Biochemist: The target is an HK97 gp10 family phage protein from Mycobacteriales: MASVTITVDSAQVRKMLEIAPERVRTRLNRVLNIVAVETQREMRIKAQVGVSGDLRQSIKQEVTGTTAIIGPTAKYAEAVENGSRPHWTSVKPDTSLYKWAKAKGISPYAVQRSIAYKGTKAHPFVAPTVTLMEPRIQRRFDTEIDKLTEELMNG

The starting nanobody, numbered sequentially along its chain, is: EVQLQASGGGLVQAGGSLRLSCAASGRTSSINQMAWFRQAPGKEREFVTAISRSEEYISYTDSVKGRFTISRDNAKNTVYLEMNSLKPEDTAVYYCATKVSSILIDYPLEELFNYWGQGTQVTVSS

Predicted starting complex, target first:
């Protein structure tokens, strides 16, 4: 799967969770939800609207406790992200490849031969999202952790 | 500033095993994630595996799943890579890398890692 996991995993946060578990969880969960939505949005923007609308629609985000997972759930997403090496594919009428080729007005056999000779070209959308979002995510968490640290040390 | 020292490479027959180590020194208390990358001759460097500080987030590239195992000793700030059932395709320079950060962004992208070791050569003969 081509998904990104974001979690807070530091000794400092663990110590704060021992002191004020509800406050720390609430504040970190709020930041996680913000960054998860932003990451999903950016990923959908960078996703290729390609073979079907399913790829963009499959980009989900889920926040559980102090962990967020953002990424496509479509099974072909990894091949779109990374490309694929030359290989033989089925072009029987009930395959998604056949149906896609017919919908585009392209010979299924021509598509099969292209994949067999060249594979499929990468069209990254997850990696550029991570590159863009990493400094933003880091800054939001550093700010919140600094605030929490001050509150707990001054309380 | 973190310094990484990788070791344990060598020449091994196909089907054999090797264990790589990577010891971190310097300001190690903030190391969040430790990872292994590899670069085969004529190819771009690729992600192999990573492990989080908590050891709860472990990932492997598909080609090594079931054959390679990452582990870490946080007291020694050392990460290990057990490589079993080695194949000629595993021949590469193996690099260890770390991320110093308050947040883990777990994705196999080398630009997320701040500090890199010099690498250790693994050669698998047929």
């Amino acid at each position: 799967m081509a998904s990104v996991t974001i979690t807070v995993d530091s000794a400092q946060v663990r110590k704060m969770l021992e002191i004020a578990p509800e406050r720390v969880r609430t504040r970190l969960n709020r930041v996680l939800n913000i960054v998860a939505v932003e990451t999903q949005r950016e990923m959908r923007i960078k996703a290729q609207v390609g073979v079907s609308g399913d790829l963009r629609q499959s980009i989900k985000q889920e926040v559980t406790g102090t962990t967020a997972i953002i990424g496509p759930t479509a099974k072909y997403a990894e091949a779109v992200e990374n490309g694929s090496r030359p290989h033989w594919t089925s072009v029987k009428p009930d395959t998604s490849l056949y149906k896609w080729a017919k919908a585009k007005g392209i010979s299924p056999y021509a598509v099969q031969r292209s994949i067999a000779y060249k594979g499929t070209k990468a069209h990254p959308f997850v990696a550029p999202t991570v590159t863009l979002m990493e400094p933003r995510i880091q800054r939001r968490f550093d700010t919140e952790i600094d605030k929490l640290t001050e509150e707990l040390m001054n309380g | 500033e973190v310094q990484l020292q990788a070791s344990g490479g060598g020449l091994v027959q196909a089907g054999g095993s090797l264990r790589l180590s990577c010891a971190a020194s310097g300001r190690t208390s903030s190391i969040n994630q430790m990872a292994w990358f590899r670069q085969a001759p004529g190819k771009e460097r690729e992600f192999v595996t990573a492990i989080s500080r908590s050891e709860e987030y472990i990932s492997y590239t598909d080609s090594v799943k079931g054959r390679f195992t990452i582990s870490r000793d946080n007291a020694k700030n050392t990460v290990y890579l057990e490589m079993n059932s080695l194949k000629p395709e595993d021949t590469a320079v193996y690099y260890c890398a770390t991320k110093v950060s308050s947040i883990l962004i777990d994705y196999p992208l080398e630009e997320l890692f701040n500090y890199w070791g010099q690498g250790t050569q693994v050669t698998v003969s047929s």

Structural biologist: All structures and binding changes here come from computer predictions, not from laboratory measurements.

Biochemist: What do Glu55Arg in the binder's CDR2 and Ser102Asn in CDR3 do?

Structural biologist: They are expected to enhance affinity, so this variant becomes the parent. Ser102 hydrogen-bonds to target Asp142. Asn102 instead pairs backbones with target Asp9, hydrogen-bonds to Ser10, and packs against Ser10 and Ile145. Position 55 has no lasting contact either way, so the longer amide is the likelier, though unproven, contributor.

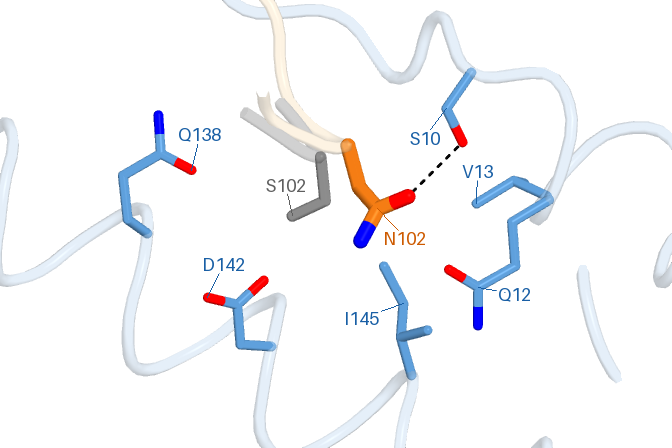
Ser102Asn near target Ser10, Asp142 and Ile145, with the old side chain gray, the new orange and target residues blue. Only one of the repeated predictions is pictured each time, with dashes for its possible hydrogen bonds; the text counts only contacts that most of the models share.

Biochemist: And Leu104Asn with Leu109Tyr, both in CDR3?

Structural biologist: The predicted effect is strongly negative. Asn104 keeps the backbone bond to target Thr7 but loses leucine's packing there. Tyr109 retains target Ala127 but loses Val130. Both changes give up nonpolar contact.

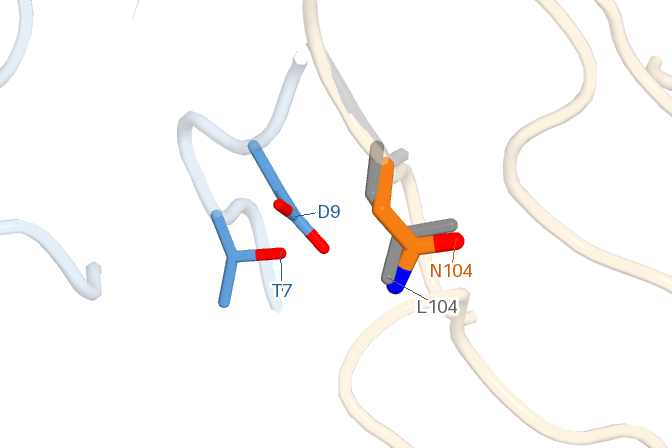
Leu104Asn beside target Thr7 and Asp9.

Biochemist: What about reverting with Asn102Ser and adding Tyr107Trp in CDR3?

Structural biologist: That comes out far behind in the prediction. Ser102 loses target Ser10 and Ile145. Trp107 keeps tyrosine's contacts with target Ser3, Val4, Val126, Ala127 and Val130 and adds Ala2, but the extra reach evidently doesn't rescue the pair.

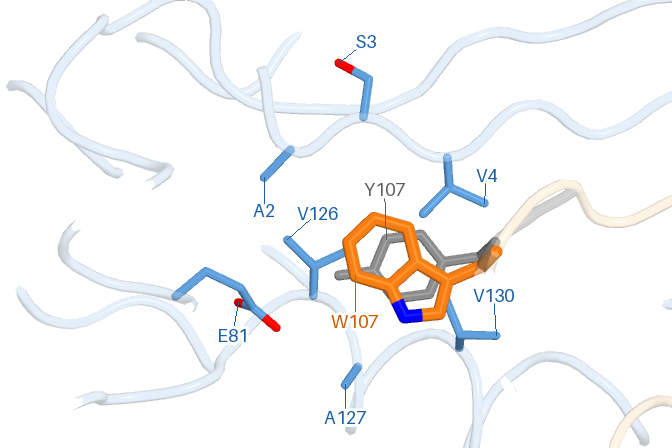
Tyr107Trp among target Ala2, Val4, Val126 and Val130.

Biochemist: Leu109Arg alone?

Structural biologist: It is predicted to be highly deleterious. Leucine rests on target Ala127 and Val130, whereas arginine only grazes Ala127 and Thr131. That nonpolar stretch of helix probably suits a charged side chain poorly.

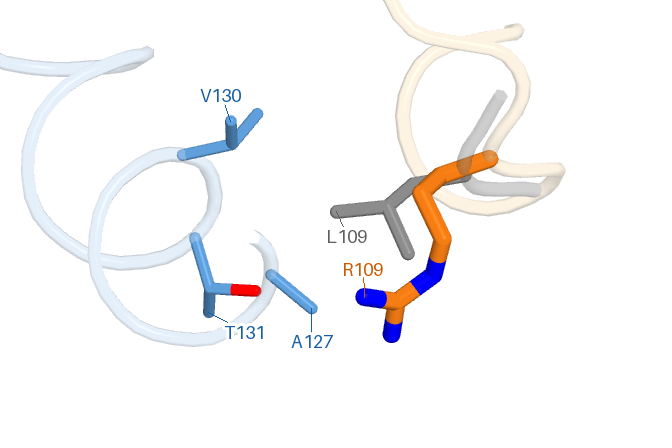
Leu109Arg by target Ala127, Val130 and Thr131.

Biochemist: How do Ile105Asn and Leu109Asp in CDR3 fare?

Structural biologist: They are expected to reduce affinity sharply. The parent's Ile105 packs against target Glu134 and Ile137, near Leu109's patch. Making both polar plausibly removes hydrophobic support, but the variant has no reliable placement from which to read contacts.

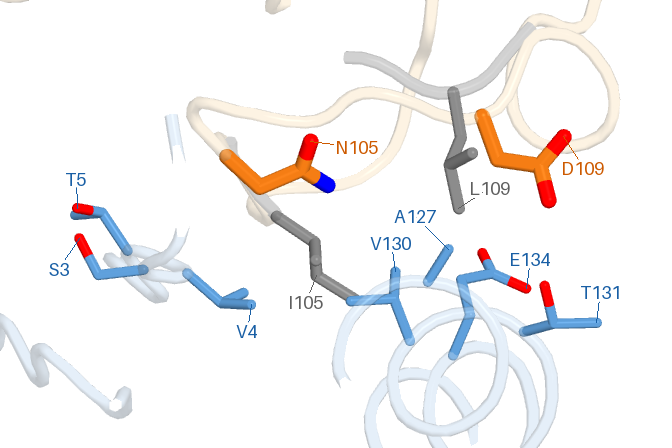
Ile105Asn and Leu109Asp overlaid on the parent's pose, near target Ala127, Val130 and Glu134.

Biochemist: And the CDR3 pair Ile103Leu and Ile105Arg?

Structural biologist: The predicted effect is very negative, again with an uncertain binding mode. Ile103 normally nestles against target Val8 and Phe141. Leucine branches differently, and arginine brings charge toward target Ile137, so either could disturb the fit.

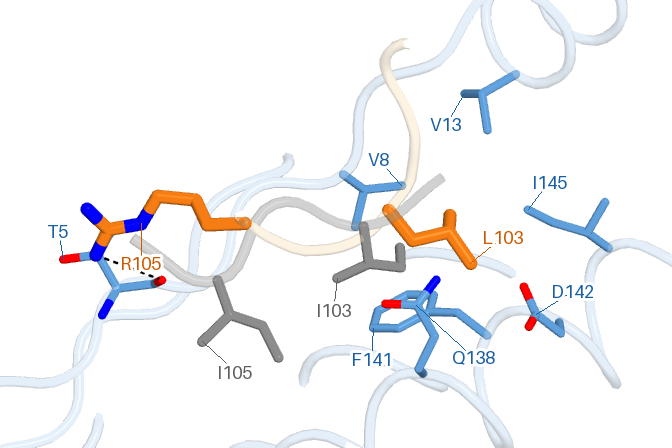
Ile103Leu and Ile105Arg with target Thr5, Val8 and Phe141.

Biochemist: What happens with Ser101His and Tyr107Phe in CDR3?

Structural biologist: The variant falls well behind in the prediction. His101 packs against target Gln138, which serine only brushes. Phe107, lacking the hydroxyl, keeps the nonpolar contacts but loses target Ser3. These modest shifts don't explain so large a drop.

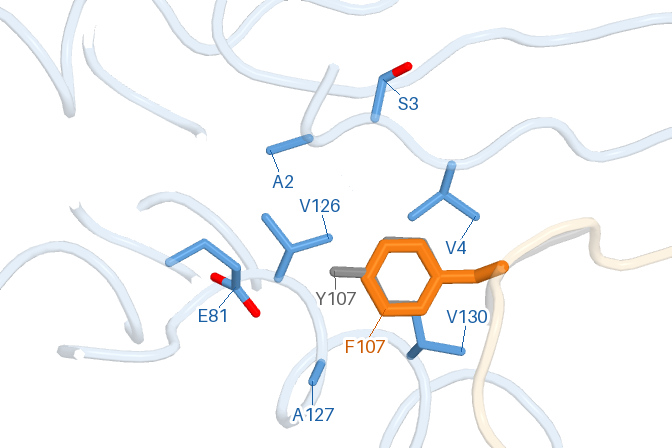
Tyr107Phe near target Ser3, Val4, Glu81 and Val126.

Biochemist: Arg53Thr in CDR2 with Leu112Tyr in CDR3?

Structural biologist: Predicted affinity is much reduced. Threonine gives up arginine's marginal contact with target Asp9. Tyr112 stays against target Glu134 and hydrogen-bonds to Thr131's backbone, but loses leucine's packing on Val130, possibly a poor exchange.

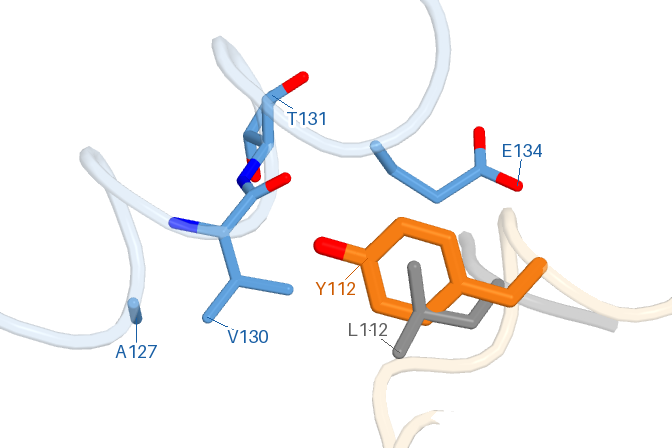
Leu112Tyr beside target Val130, Thr131 and Glu134.

Biochemist: What about Ser101Leu and Asn102Leu?

Structural biologist: These are predicted to be strongly deleterious, and the complex cannot be modelled with confidence. Leucine's side chain cannot reproduce Asn102's hydrogen bond to target Ser10, and it may crowd position 101, beside target Gln138.

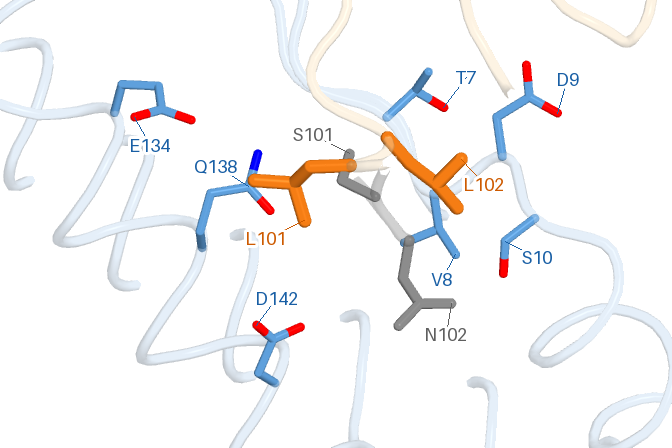
Asn102Leu and Ser101Leu overlaid on the parent's pose, near target Asp9, Ser10 and Gln138.

Biochemist: And Asn102Trp, Asp106Ser and Tyr107Phe, all in CDR3?

Structural biologist: Together they come out far behind in the prediction. Trp102 loses the hydrogen bond to target Ser10, yet gains one to Asp142 and adds packing on Val8, Val13 and Phe141. Ser106 preserves the backbone bond to target Thr5, while Phe107 again loses Ser3. More contact doesn't guarantee a better design.

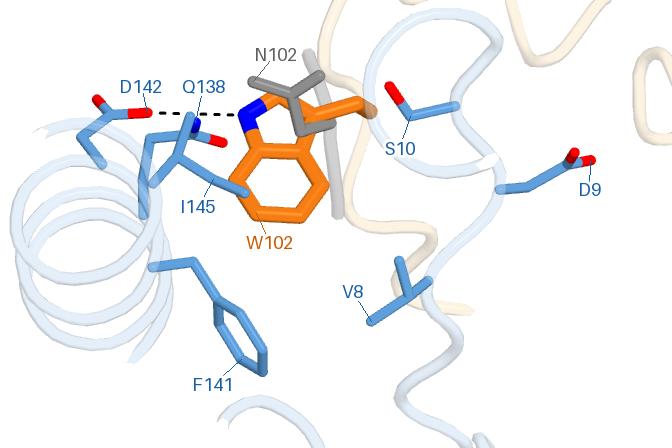
Asn102Trp among target Val8, Ser10, Phe141 and Asp142.

Biochemist: How about Tyr57Lys in CDR2, with Ile103Leu and Asp106Gly?

Structural biologist: A large loss of affinity is expected, with no dependable pose. The parent's Tyr57 lies against target Thr5 and Thr7 and hydrogen-bonds to Thr67. Lysine removes that ring, leucine reshapes position 103, and glycine may loosen the backbone that pairs with Thr5.

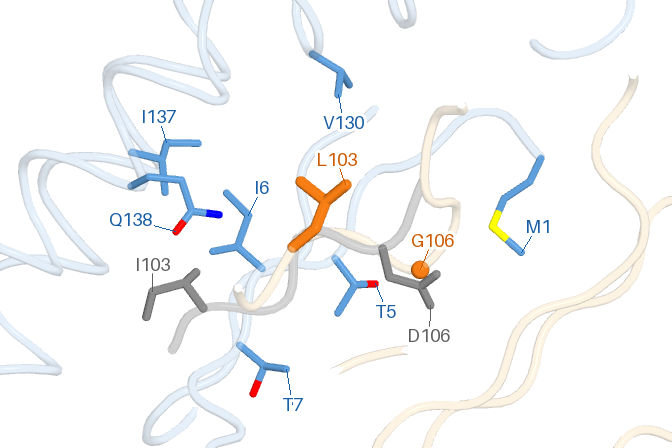
Ile103Leu and Asp106Gly overlaid on the parent's pose, near target Thr5, Ile6 and Thr7.

Biochemist: Asp106Leu by itself?

Structural biologist: It is predicted to be beneficial and becomes the parent. Leucine keeps the backbone bond to target Thr5 and adds packing against it, which suits threonine's partly nonpolar side chain. The binder's Leu104 also gains contact with target Asp9.

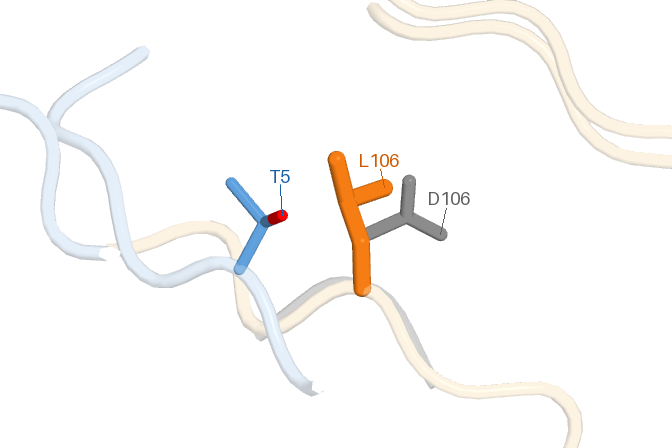
Asp106Leu beside target Thr5.

Biochemist: Then Leu106Asp with Tyr107Phe?

Structural biologist: The predicted effect is negative. Asp106 still bonds to and packs against target Thr5, but Phe107 loses target Ala2, and the binder's Leu104 loses Asp9. Every variant with Phe107 has lost ground, hinting that the hydroxyl matters, though it never changes alone.

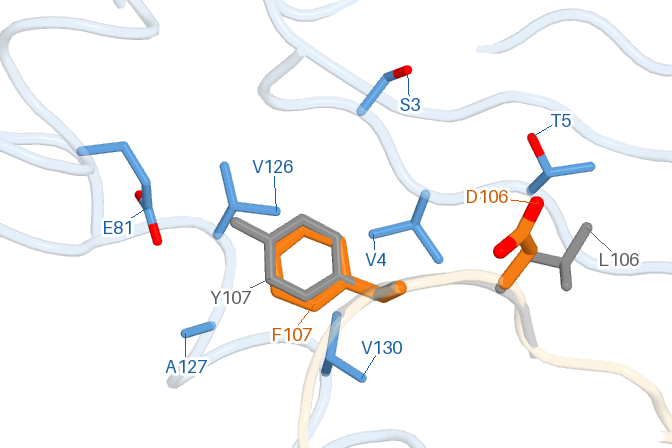
Tyr107Phe and Leu106Asp near target Ser3, Val4 and Thr5.

Biochemist: What of Leu104Ile, Tyr107Ala and Leu109Tyr?

Structural biologist: They are expected to reduce affinity greatly. Ile104 preserves leucine's contacts with target Thr7 and Asp9, and Tyr109 extends from target Val130 to Val126 and Ala127. Ala107, however, holds none of the ring's contacts, making it the likeliest cause.

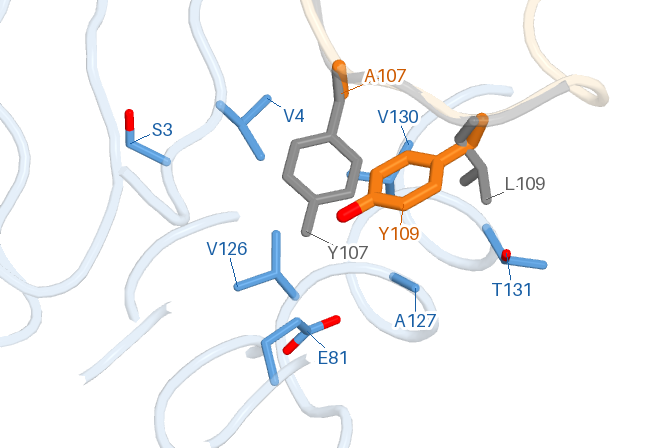
Tyr107Ala and Leu109Tyr by target Val4, Val126, Ala127 and Val130.

Biochemist: And Asn102Tyr with Tyr107His?

Structural biologist: This pair is predicted to be very deleterious, and its docking is unresolved. Tyrosine may be too bulky for Asn102's place by target Ser10, while histidine offers a smaller, more polar ring to the target valines around position 107.

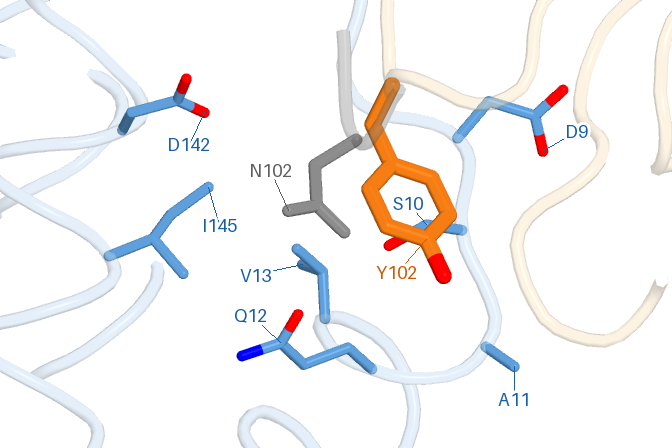
Asn102Tyr overlaid on the parent's pose, near target Asp9, Ser10 and Ile145.

Biochemist: What do Gln33Arg in CDR1, Leu104Ile and Leu106Asp give?

Structural biologist: They come out ahead in the prediction, making a new parent. Position 33 has no persistent contact before or after. Ile104 and Asp106 keep their backbone bonds to target Thr7 and Thr5 but shed side-chain packing. Elsewhere, the binder's Asn32 and Ser54 gain hydrogen bonds to target Asp9, and its Glu56 forms a salt bridge with target Arg14. The benefit may be indirect, and no single mutation can be credited.

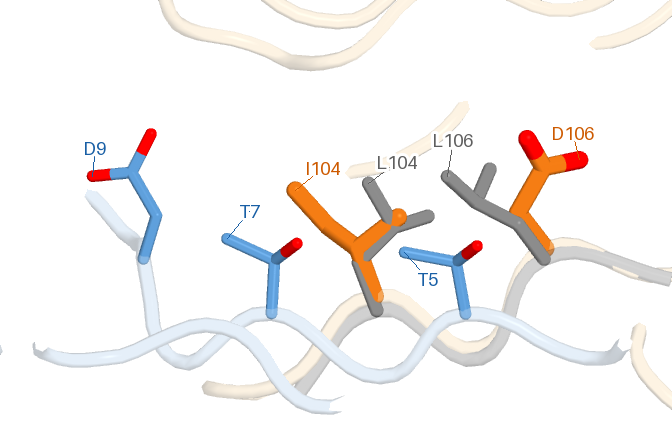
Leu104Ile and Leu106Asp along target Thr5, Thr7 and Asp9.

Biochemist: And Tyr57Leu with Ser101Asp?

Structural biologist: The predicted effect is strongly negative. Leu57 keeps target Thr7 but loses tyrosine's contact with Asp9. Asp101 hydrogen-bonds to target Gln138, as serine does in this parent, and packs against it, but puts negative charge near target Glu134, where repulsion is plausible.

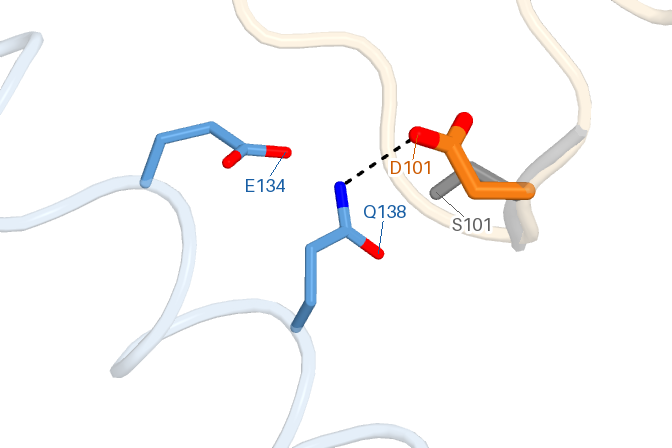
Ser101Asp near target Glu134 and Gln138.

Biochemist: Which design is best overall?

Structural biologist: The one carrying Gln33Arg, Glu55Arg, Ser102Asn and Leu104Ile, with Asp106 restored. It is predicted to be far better than the start, with a confidently modelled interface: EVQLQASGGGLVQAGGSLRLSCAASGRTSSINRMAWFRQAPGKEREFVTAISRSREYISYTDSVKGRFTISRDNAKNTVYLEMNSLKPEDTAVYYCATKVSNIIIDYPLEELFNYWGQGTQVTVSS

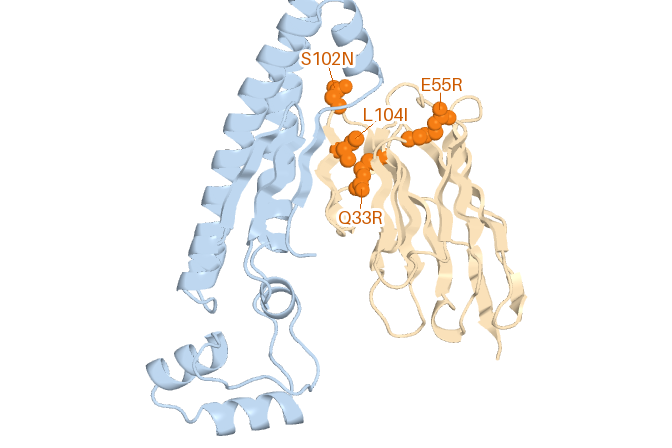
The final complex, with the target pale blue, the binder pale orange and side chains that differ from the start as orange spheres.

Biochemist: So what does this target want from a binder?

Structural biologist: The predictions favor a CDR3 whose backbone at 102, 104 and 106 pairs with target Asp9, Thr7 and Thr5. Around that pairing they favor hydrophobic side chains: Ile103 against target Val8 and Phe141, Ile105 against Ile137, Tyr107 between Val4 and Val126, and Leu109 and Leu112 on Val130. Leucine or isoleucine serves at 104, and leucine or aspartate at 106, depending on context.

On the polar side, the favored design has a small Ser101 by target Gln138, Asn102 by Ser10 and Lys99 bridging to Glu134. Its Asn32, Ser54, Glu56 and Tyr57 engage the target from Thr7 to Arg14.

The predictions argue against polar or charged replacements at the hydrophobic positions, bulky residues at 101 and 102, an acid near target Glu134, and replacing Tyr107. Arginine at 109 is the clearest warning, since the others rest on combined mutations.